# Fitting a minibinder to a DinB-like protein

The starting design is an 81-residue minibinder that rests mainly its second and third helices against a helix near the end of its target, a DinB-like domain-containing protein from a Vulcanimicrobiota bacterium.

Target sequence: MSAARARARRYGLRVVFADLGDWAACELLAEYDARNREIRVNRRVAGSLRGTELRRFVDLAVAHELYHHREAIGEVRRLEKRSEREAAADAFALTVVALQ

Starting design: QSRFSFLDLLSKAGNGKATKRQRAIARLYEKIMKMLTKLLQKILKKAKRSGLSDEVINKIIEIFQKITIIVILIFSELMNQ

Structure prediction before any mutation:
């Protein structure tokens, strides 16, 4: 189990693969659902990848959405702009993946 | 939802109707992020071998994250033009 998925599980979040549509057209790479305590990774994107690329995508996606959970529970300060919040989630994901 | 995040820049470029300019920006972004990530790994390896505390190591990671946020915001701005 990757460190990103292990961290998500420690927070009580499920990681599932679901069809979030075609990410190129109007869809998402992944999403965080606070109500259901769930991180959903887009199965279409995952299905287009193999091996190391697939593992990296999943790990980055899970860590990114985990950051939004950390925002939701008050563990990290919610930055003012949406673009800043997304950048912070990406920065967190990069460090999680890089250091494992 | 992350449509213009780092994950969008790392996903397969062929899926989007990206312009030539957008593809060039994405390639530069990927190269810079790879270089920054490798630099962080090297710095932390040296710091751990030098016996720096977990507290100091965590500070290094925090600084790296703040720098990375700034770089991501710059590339996000470039991509939206």
């Amino acid at each position: 189990m990757s460190a990103a998925r292990a961290r998500a599980r420690r927070y009580g979040l499920r990681v599932v693969f679901a069809d979030l549509g075609d990410w190129a057209a109007c869809e998402l790479l992944a999403e965080y659902d606070a109500r259901n305590r769930e991180i959903r990774v887009n199965r279409r994107v995952a299905g287009s990848l193999r091996g190391t690329e697939l593992r990296r995508f999943v790990d980055l996606a899970v860590a990114h959405e985990l950051y939004h959970h950390r925002e939701a529970i008050g563990e990290v300060r919610r930055l003012e702009k949406r673009s800043e919040r997304e950048a912070a989630a990406d920065a967190f994901a990069l460090t999680v993946v890089a250091l494992q | 939802q992350s449509r213009f995040s780092f994950l969008d820049l790392l996903s397969k470029a062929g899926n989007g109707k990206a312009t030539k300019r957008q593809r060039a920006i994405a390639r530069l972004y990927e190269k810079i992020m790879k270089m920054l990530t490798k630099l962080l790994q090297k710095i932390l390896k040296k710091a751990k071998r030098s016996g720096l505390s977990d507290e100091v190591i965590n500070k290094i990671i925090e600084i790296f994250q703040k720098i990375t946020i700034i770089v991501i915001l710059i590339f996000s701005e470039l991509m939206n033009q």

Binder Thr68, Ile69, Ile72 and Leu73 cover an alanine-rich stretch around target Ala87 and Ala91. Binder Leu40, Leu44 and Ile61 gather around target Leu99, while hydrogen bonds reach target Asp90, Thr95 and Ala98.

All structures and binding outcomes here are computed, and none has been measured. Each step mutates the parent sequence, meaning the best binder so far.

## Step 1

Binder Phe6 makes a backbone hydrogen bond to target Asp90, Lys12 grazes target Trp23, and Met33 and Leu40 meet target Leu94 and Leu99. What does p.Phe6Tyr + p.Lys12Glu + p.Met33Phe + p.Leu40Glu do?

Result: Predicted affinity decreases sharply, and the parent sequence stays. The variant cannot be placed reliably on the target. A charge beside target Leu99 is a plausible cause, though no mutation is isolated.

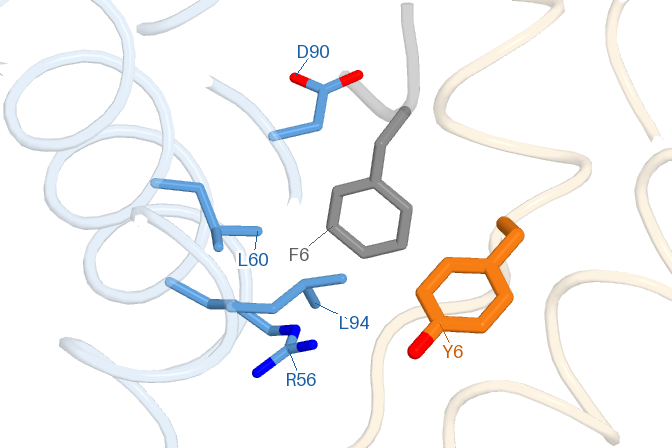
The p.Phe6Tyr variant laid onto the earlier pose, with the old side chain gray, the new one orange, and target Arg56, Leu60, Asp90 and Leu94 blue. Throughout, dashed lines are the polar contacts of just the one model drawn; a bond that most other predictions lack is treated as absent in the text.

## Step 2

Binder Thr68 rests against target Ala91. How does p.Thr68Phe fare?

Result: It is predicted to strengthen binding and joins the parent sequence. The ring keeps target Ala91 and reaches Leu94. This nonpolar patch probably prefers a hydrocarbon side chain to threonine's hydroxyl.

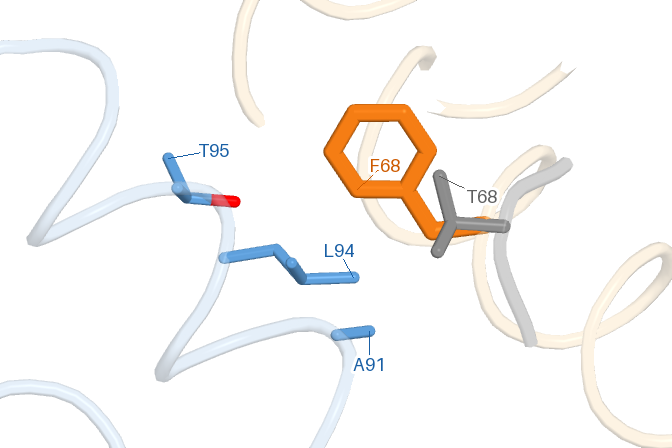
Mutation p.Thr68Phe beside target Ala91, Leu94 and Thr95.

## Step 3

Binder Ser2 brushes target Ala30, Glu31, Glu65 and Glu86, and Asp8 grazes target Leu29. Binder Phe68 covers target Ala91 and Leu94, while Leu73 meets target Ser83 and Ala87. What follows from p.Ser2Ala + p.Asp8Gly + p.Phe68Thr + p.Leu73Pro?

Result: Computed binding goes down steeply, so the set is dropped. The pose shifts, position 68 loses target Leu94, and Pro73 keeps only target Ala87. Proline and glycine both tend to destabilize helices, which may contribute.

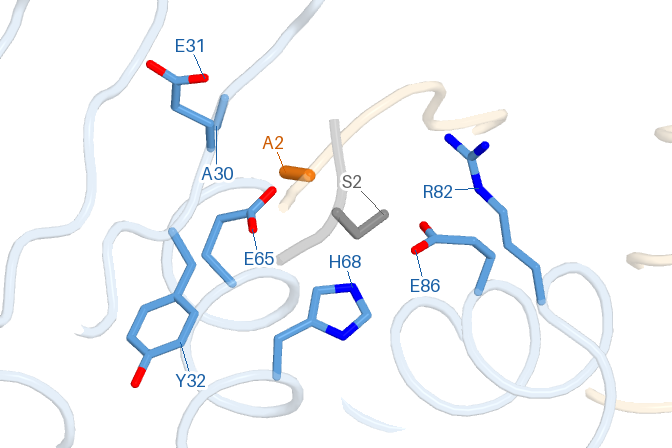
Mutation p.Ser2Ala among target Ala30, Glu31, Tyr32, Glu65 and Glu86.

## Step 4

Binder Arg3 skims target Glu27, Leu28 and Ala30, as Ser5 does target His64 and Asp90. What is the effect of p.Arg3Lys + p.Ser5Asn?

Result: Predicted affinity is about the same, and the parent sequence stands. Binder Lys3 settles against target Cys26 and Asn5 grazes target Asp90, apparently an even exchange between similar polar residues.

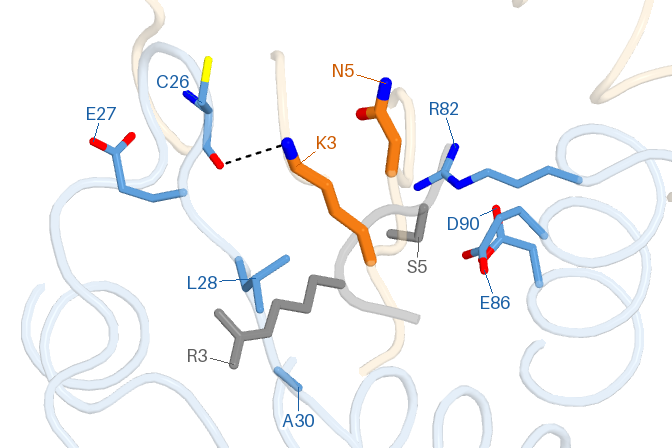
Mutations p.Arg3Lys + p.Ser5Asn near target Cys26, Glu27 and Asp90.

## Step 5

Binder Phe4 and Ser5 both lightly touch target His64, plus target Glu86 and Asp90 respectively. How does p.Phe4Tyr + p.Ser5Phe compare?

Result: Computed binding holds level, and neither is kept. Binder Tyr4 stays loosely engaged, while Phe5 leans on target His64 and hydrogen-bonds through its backbone to target Asp90. The contacts do not explain the lack of gain.

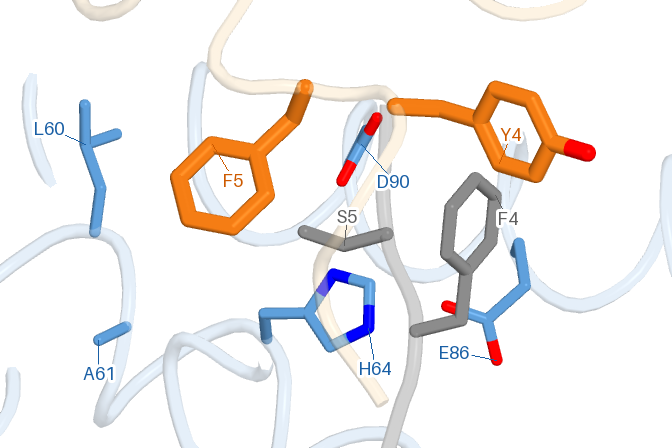
Mutations p.Phe4Tyr + p.Ser5Phe by target His64, Glu86 and Asp90, with the old binder laid onto the new pose.

## Step 6

Binder Phe4 grazes target His64 and Glu86, and Asn15 grazes target Trp23. Binder Gln65 lies on target Thr95, and Phe68 on target Ala91 and Leu94. Where does p.Phe4Asn + p.Asn15Asp + p.Gln65Glu + p.Phe68Ala lead?

Result: The variant is a comparable predicted binder and is set aside. Binder Ala68 loses target Leu94, but binder Glu65 hydrogen-bonds to target Thr95, and contacts appear with target Arg82 and Leu60. Gains may offset losses.

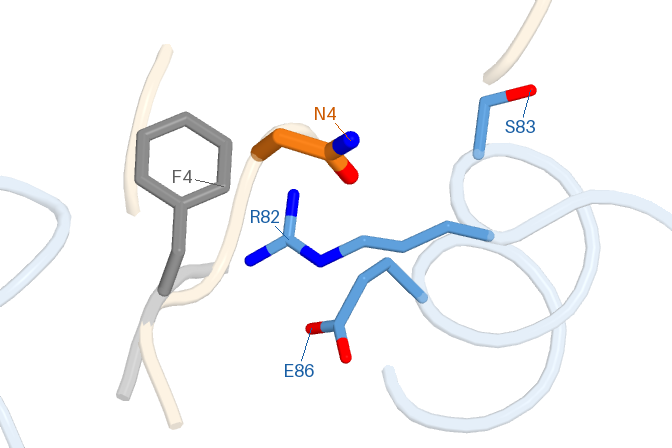
Mutation p.Phe4Asn near target Arg82, Ser83 and Glu86, with the old binder overlaid on the new pose.

## Step 7

Binder Ser5 only brushes target His64 and Asp90. What does p.Ser5Asn do alone?

Result: Predicted affinity hardly moves, so serine stays. The asparagine just reaches target Asp90, suggesting that this side chain contributes little.

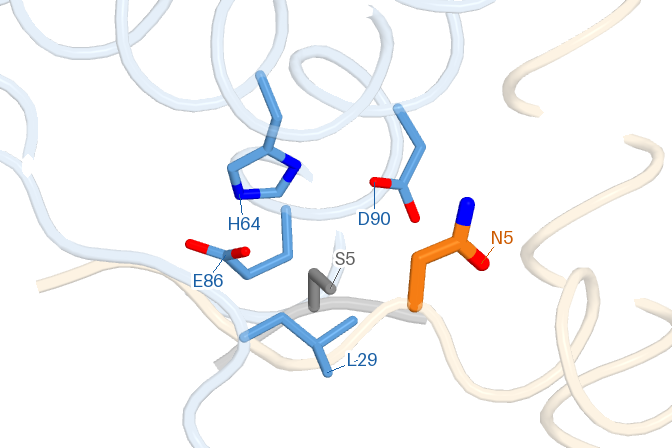
Mutation p.Ser5Asn with target Leu29, His64, Glu86 and Asp90.

## Step 8

Binder Ser11 has no lasting target contact, while Phe68 covers target Ala91 and Leu94. What comes of p.Ser11Phe + p.Phe68Leu?

Result: Predicted affinity increases, and both enter the parent sequence. Binder Phe11 nestles among target Trp23, Leu29, Leu49 and Phe57, while Leu68 keeps only target Ala91. Binder Leu7 gains a backbone hydrogen bond to target Asp90. Filling the hydrophobic pocket is the likeliest benefit, although the mutations are not tested separately.

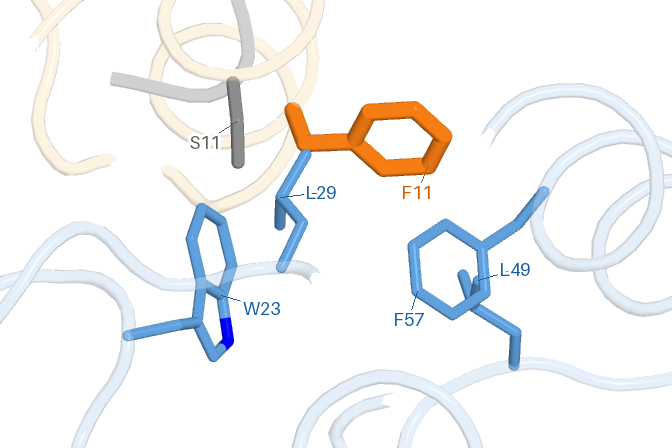
Mutation p.Ser11Phe among target Trp23, Leu29, Leu49 and Phe57.

## Step 9

Binder Phe4, Asn15 and Lys17 now contact target Glu27, Trp23 and Ala24 respectively, and binder Leu40 spans target Thr95 and Leu99. How does p.Phe4Asn + p.Asn15Phe + p.Lys17Asp + p.Leu40Tyr fare?

Result: This is a far poorer predicted binder and is discarded. Binder Phe15 adds target Leu49, but Asp17 disengages, Tyr40 and Ile61 lose target Leu99, and Gln65 loses its hydrogen bond to target Thr95. The bulky tyrosine may disrupt that cluster.

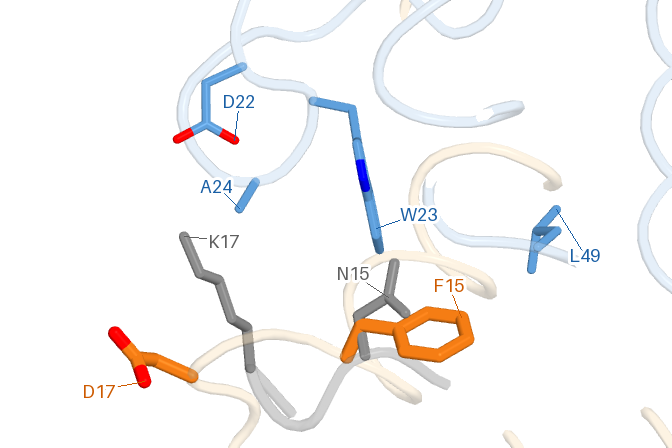
Mutations p.Asn15Phe + p.Lys17Asp beside target Asp22, Trp23, Ala24 and Leu49.

## Step 10

Binder Phe4 meets target Glu27, and Leu7 contacts target Leu29, Leu60 and Asp90. Binder Ile61 touches target Leu99, and Leu73 covers target Ser83, Glu84 and Ala87. What happens with p.Phe4Tyr + p.Leu7Ile + p.Ile61Gly + p.Leu73Ile?

Result: The set is predicted to weaken binding greatly and is dropped. Binder Gly61 leaves the interface, Ile7 and Phe11 lose target Leu29, and Ile73 retains only target Ala87. Thinner packing at several sites probably adds up.

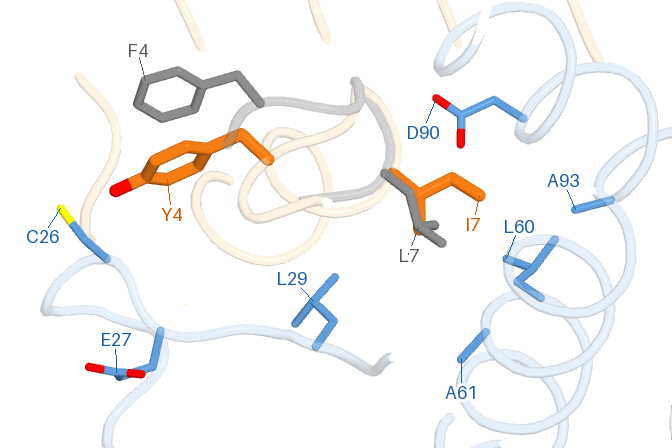
Mutations p.Leu7Ile + p.Phe4Tyr near target Glu27, Leu29, Leu60 and Asp90.

## Step 11

Binder Ser2 makes glancing contact with target Glu86. What does p.Ser2Pro bring?

Result: Computed binding is essentially unchanged, and serine remains. The proline finds no steady partner, and binder Leu7 loses its hydrogen bond to target Asp90, which therefore seems dispensable.

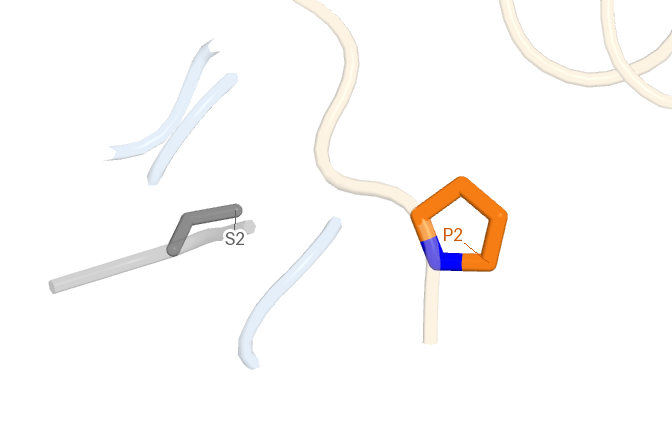
Mutation p.Ser2Pro, with the old binder laid onto the new pose and no target residue close enough to draw.

## Step 12

Binder Ile69 sits over target Ala87 and Ala88. How does the interface respond to p.Ile69Ala?

Result: Predicted affinity stays about level, and the mutation is not adopted. The alanine keeps target Ala87 but loses Ala88, so bulk here appears optional.

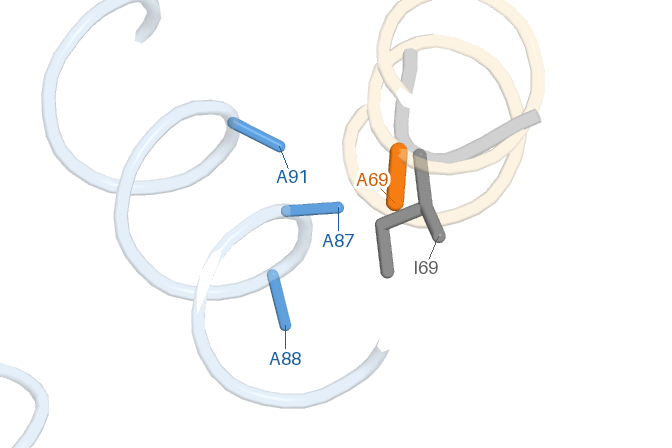
Mutation p.Ile69Ala opposite target Ala87, Ala88 and Ala91.

## Step 13

Binder Arg3 now grazes target Arg82. What does p.Arg3Lys do by itself?

Result: It gives a similar predicted binder, leaving the parent sequence in place. The lysine skims target Cys26 and Leu28, and binder Phe4 picks up target Arg82. Swapping positive residues at the rim probably matters little.

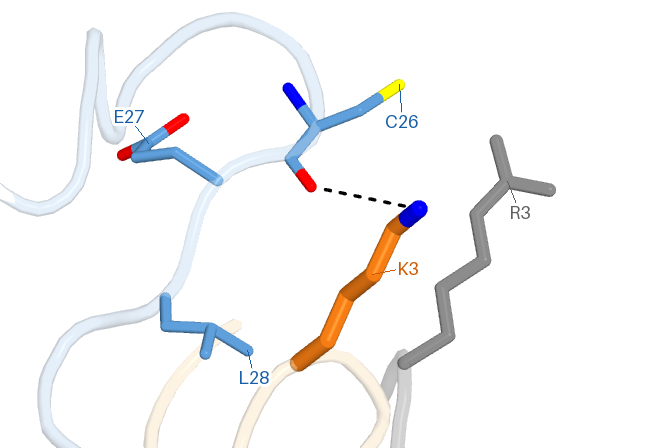
Mutation p.Arg3Lys beside target Cys26, Glu27 and Leu28.

## Step 14

Binder Ser2 brushes target Glu86, and Phe11 fills the pocket at target Trp23. Binder Leu44 touches target Leu99, and Gln65 hydrogen-bonds to target Thr95. What follows from p.Ser2Asn + p.Phe11Lys + p.Leu44Val + p.Gln65Ile?

Result: Computed binding is roughly unchanged, and the set is not kept. Binder Lys11 vacates the pocket, Val44 holds target Leu99, and Ile65 covers target Ala91, Phe92 and Thr95. In a shifted pose, binder Asn2 meets target Leu29 and Ala30, while Phe4 meets target Leu60, Ala61 and His64. These gains may compensate for the empty pocket.

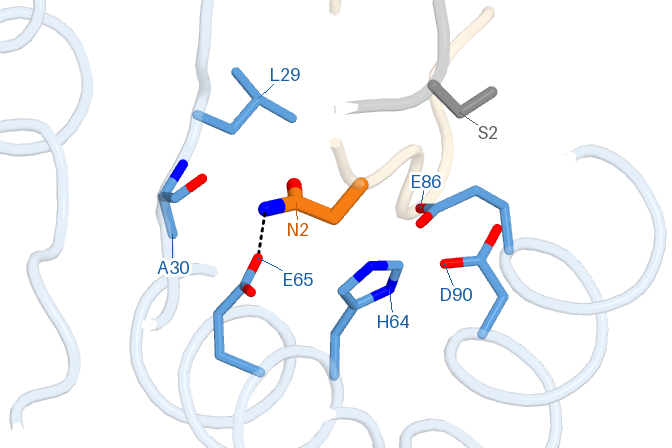
Mutation p.Ser2Asn near target Leu29, Ala30 and His64, with the old binder overlaid on the new pose.

## Step 15

Binder Gln1 loosely touches target Tyr32, Glu65, His68, Arg82 and Glu86, and Arg3 grazes target Arg82. Binder Phe6 bonds through its backbone to target Asp90, while Val71 has no steady partner. How does p.Gln1Phe + p.Arg3Lys + p.Phe6Met + p.Val71Ala fare?

Result: Computed binding goes up, and all are carried forward. Binder Phe1 lies against target Leu29, Ala30, Ala61, His64 and Glu65, with a backbone hydrogen bond to that glutamate. Binder Ser2 gains one to target Glu86, and Met6 preserves the one to target Asp90. Binder Lys3 and Ala71 make no lasting contact. Anchoring the chain's tip with a ring is a likely explanation, though it is not isolated.

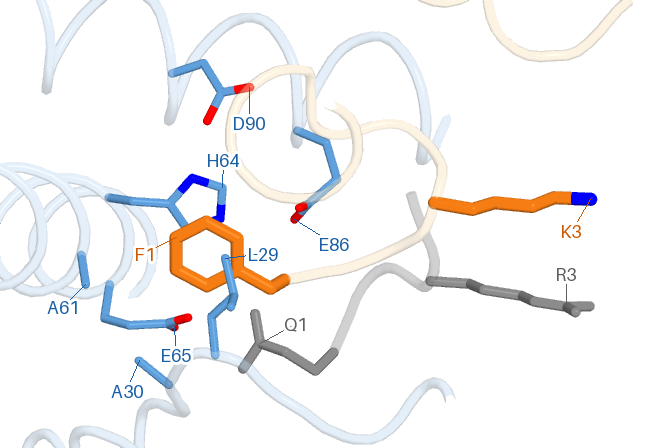
Mutations p.Gln1Phe + p.Arg3Lys by target Leu29, Ala30, Ala61, His64 and Glu65, with the old binder laid onto the new pose.

## Step 16

Binder Ile61 presses against target Leu99. What is the effect of p.Ile61Val?

Result: Predicted affinity is much the same, and isoleucine stays. Valine only just reaches target Leu99 but, unlike glycine, may preserve enough hydrophobic bulk.

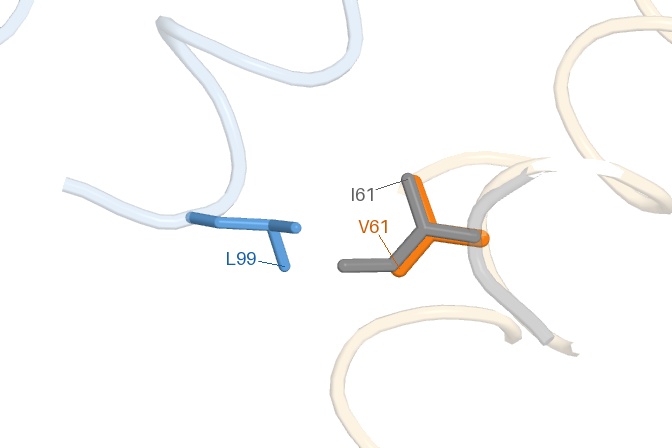
Mutation p.Ile61Val next to target Leu99.

## What the target wants

The best design comes from step 15 and is a far better predicted binder than the start, with a confidently modelled interface. It carries p.Gln1Phe + p.Arg3Lys + p.Phe6Met + p.Ser11Phe + p.Thr68Leu + p.Val71Ala.

Final design: FSKFSMLDLLFKAGNGKATKRQRAIARLYEKIMKMLTKLLQKILKKAKRSGLSDEVINKIIEIFQKILIIAILIFSELMNQ

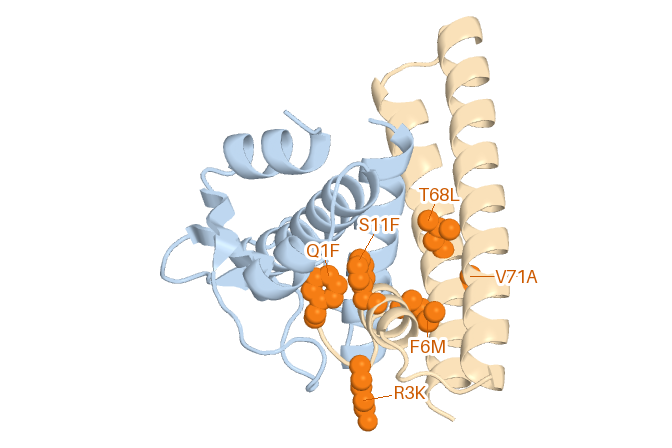
The final complex, with the target pale blue, the binder pale orange and side chains that differ from the start as orange spheres.

The predictions favor aromatic rings at binder position 11, in the pocket of target Trp23, Leu29, Leu49 and Phe57, and at position 1, between target Leu29 and His64. Both arrive alongside other mutations, and a shifted pose manages without Phe11. The only isolated gain comes from making position 68 hydrophobic, opposite target Ala91.

They also favor keeping aliphatic side chains at binder positions 40, 44 and 61 around target Leu99, with Ile72 and Leu73 over target Ala87. Hydrogen bonds complete the modelled fit, running from the binder's first residues to target Glu65, Glu86 and Asp90, and from binder Gln65 and Gln41 to target Thr95 and Ala98.

Binder positions 2, 3, 5 and 69 tolerate the single mutations tried, and 61 accepts valine. Glutamate or tyrosine at 40, glycine at 61 and proline at 73 are best avoided: each accompanies a large predicted loss, although always together with other mutations.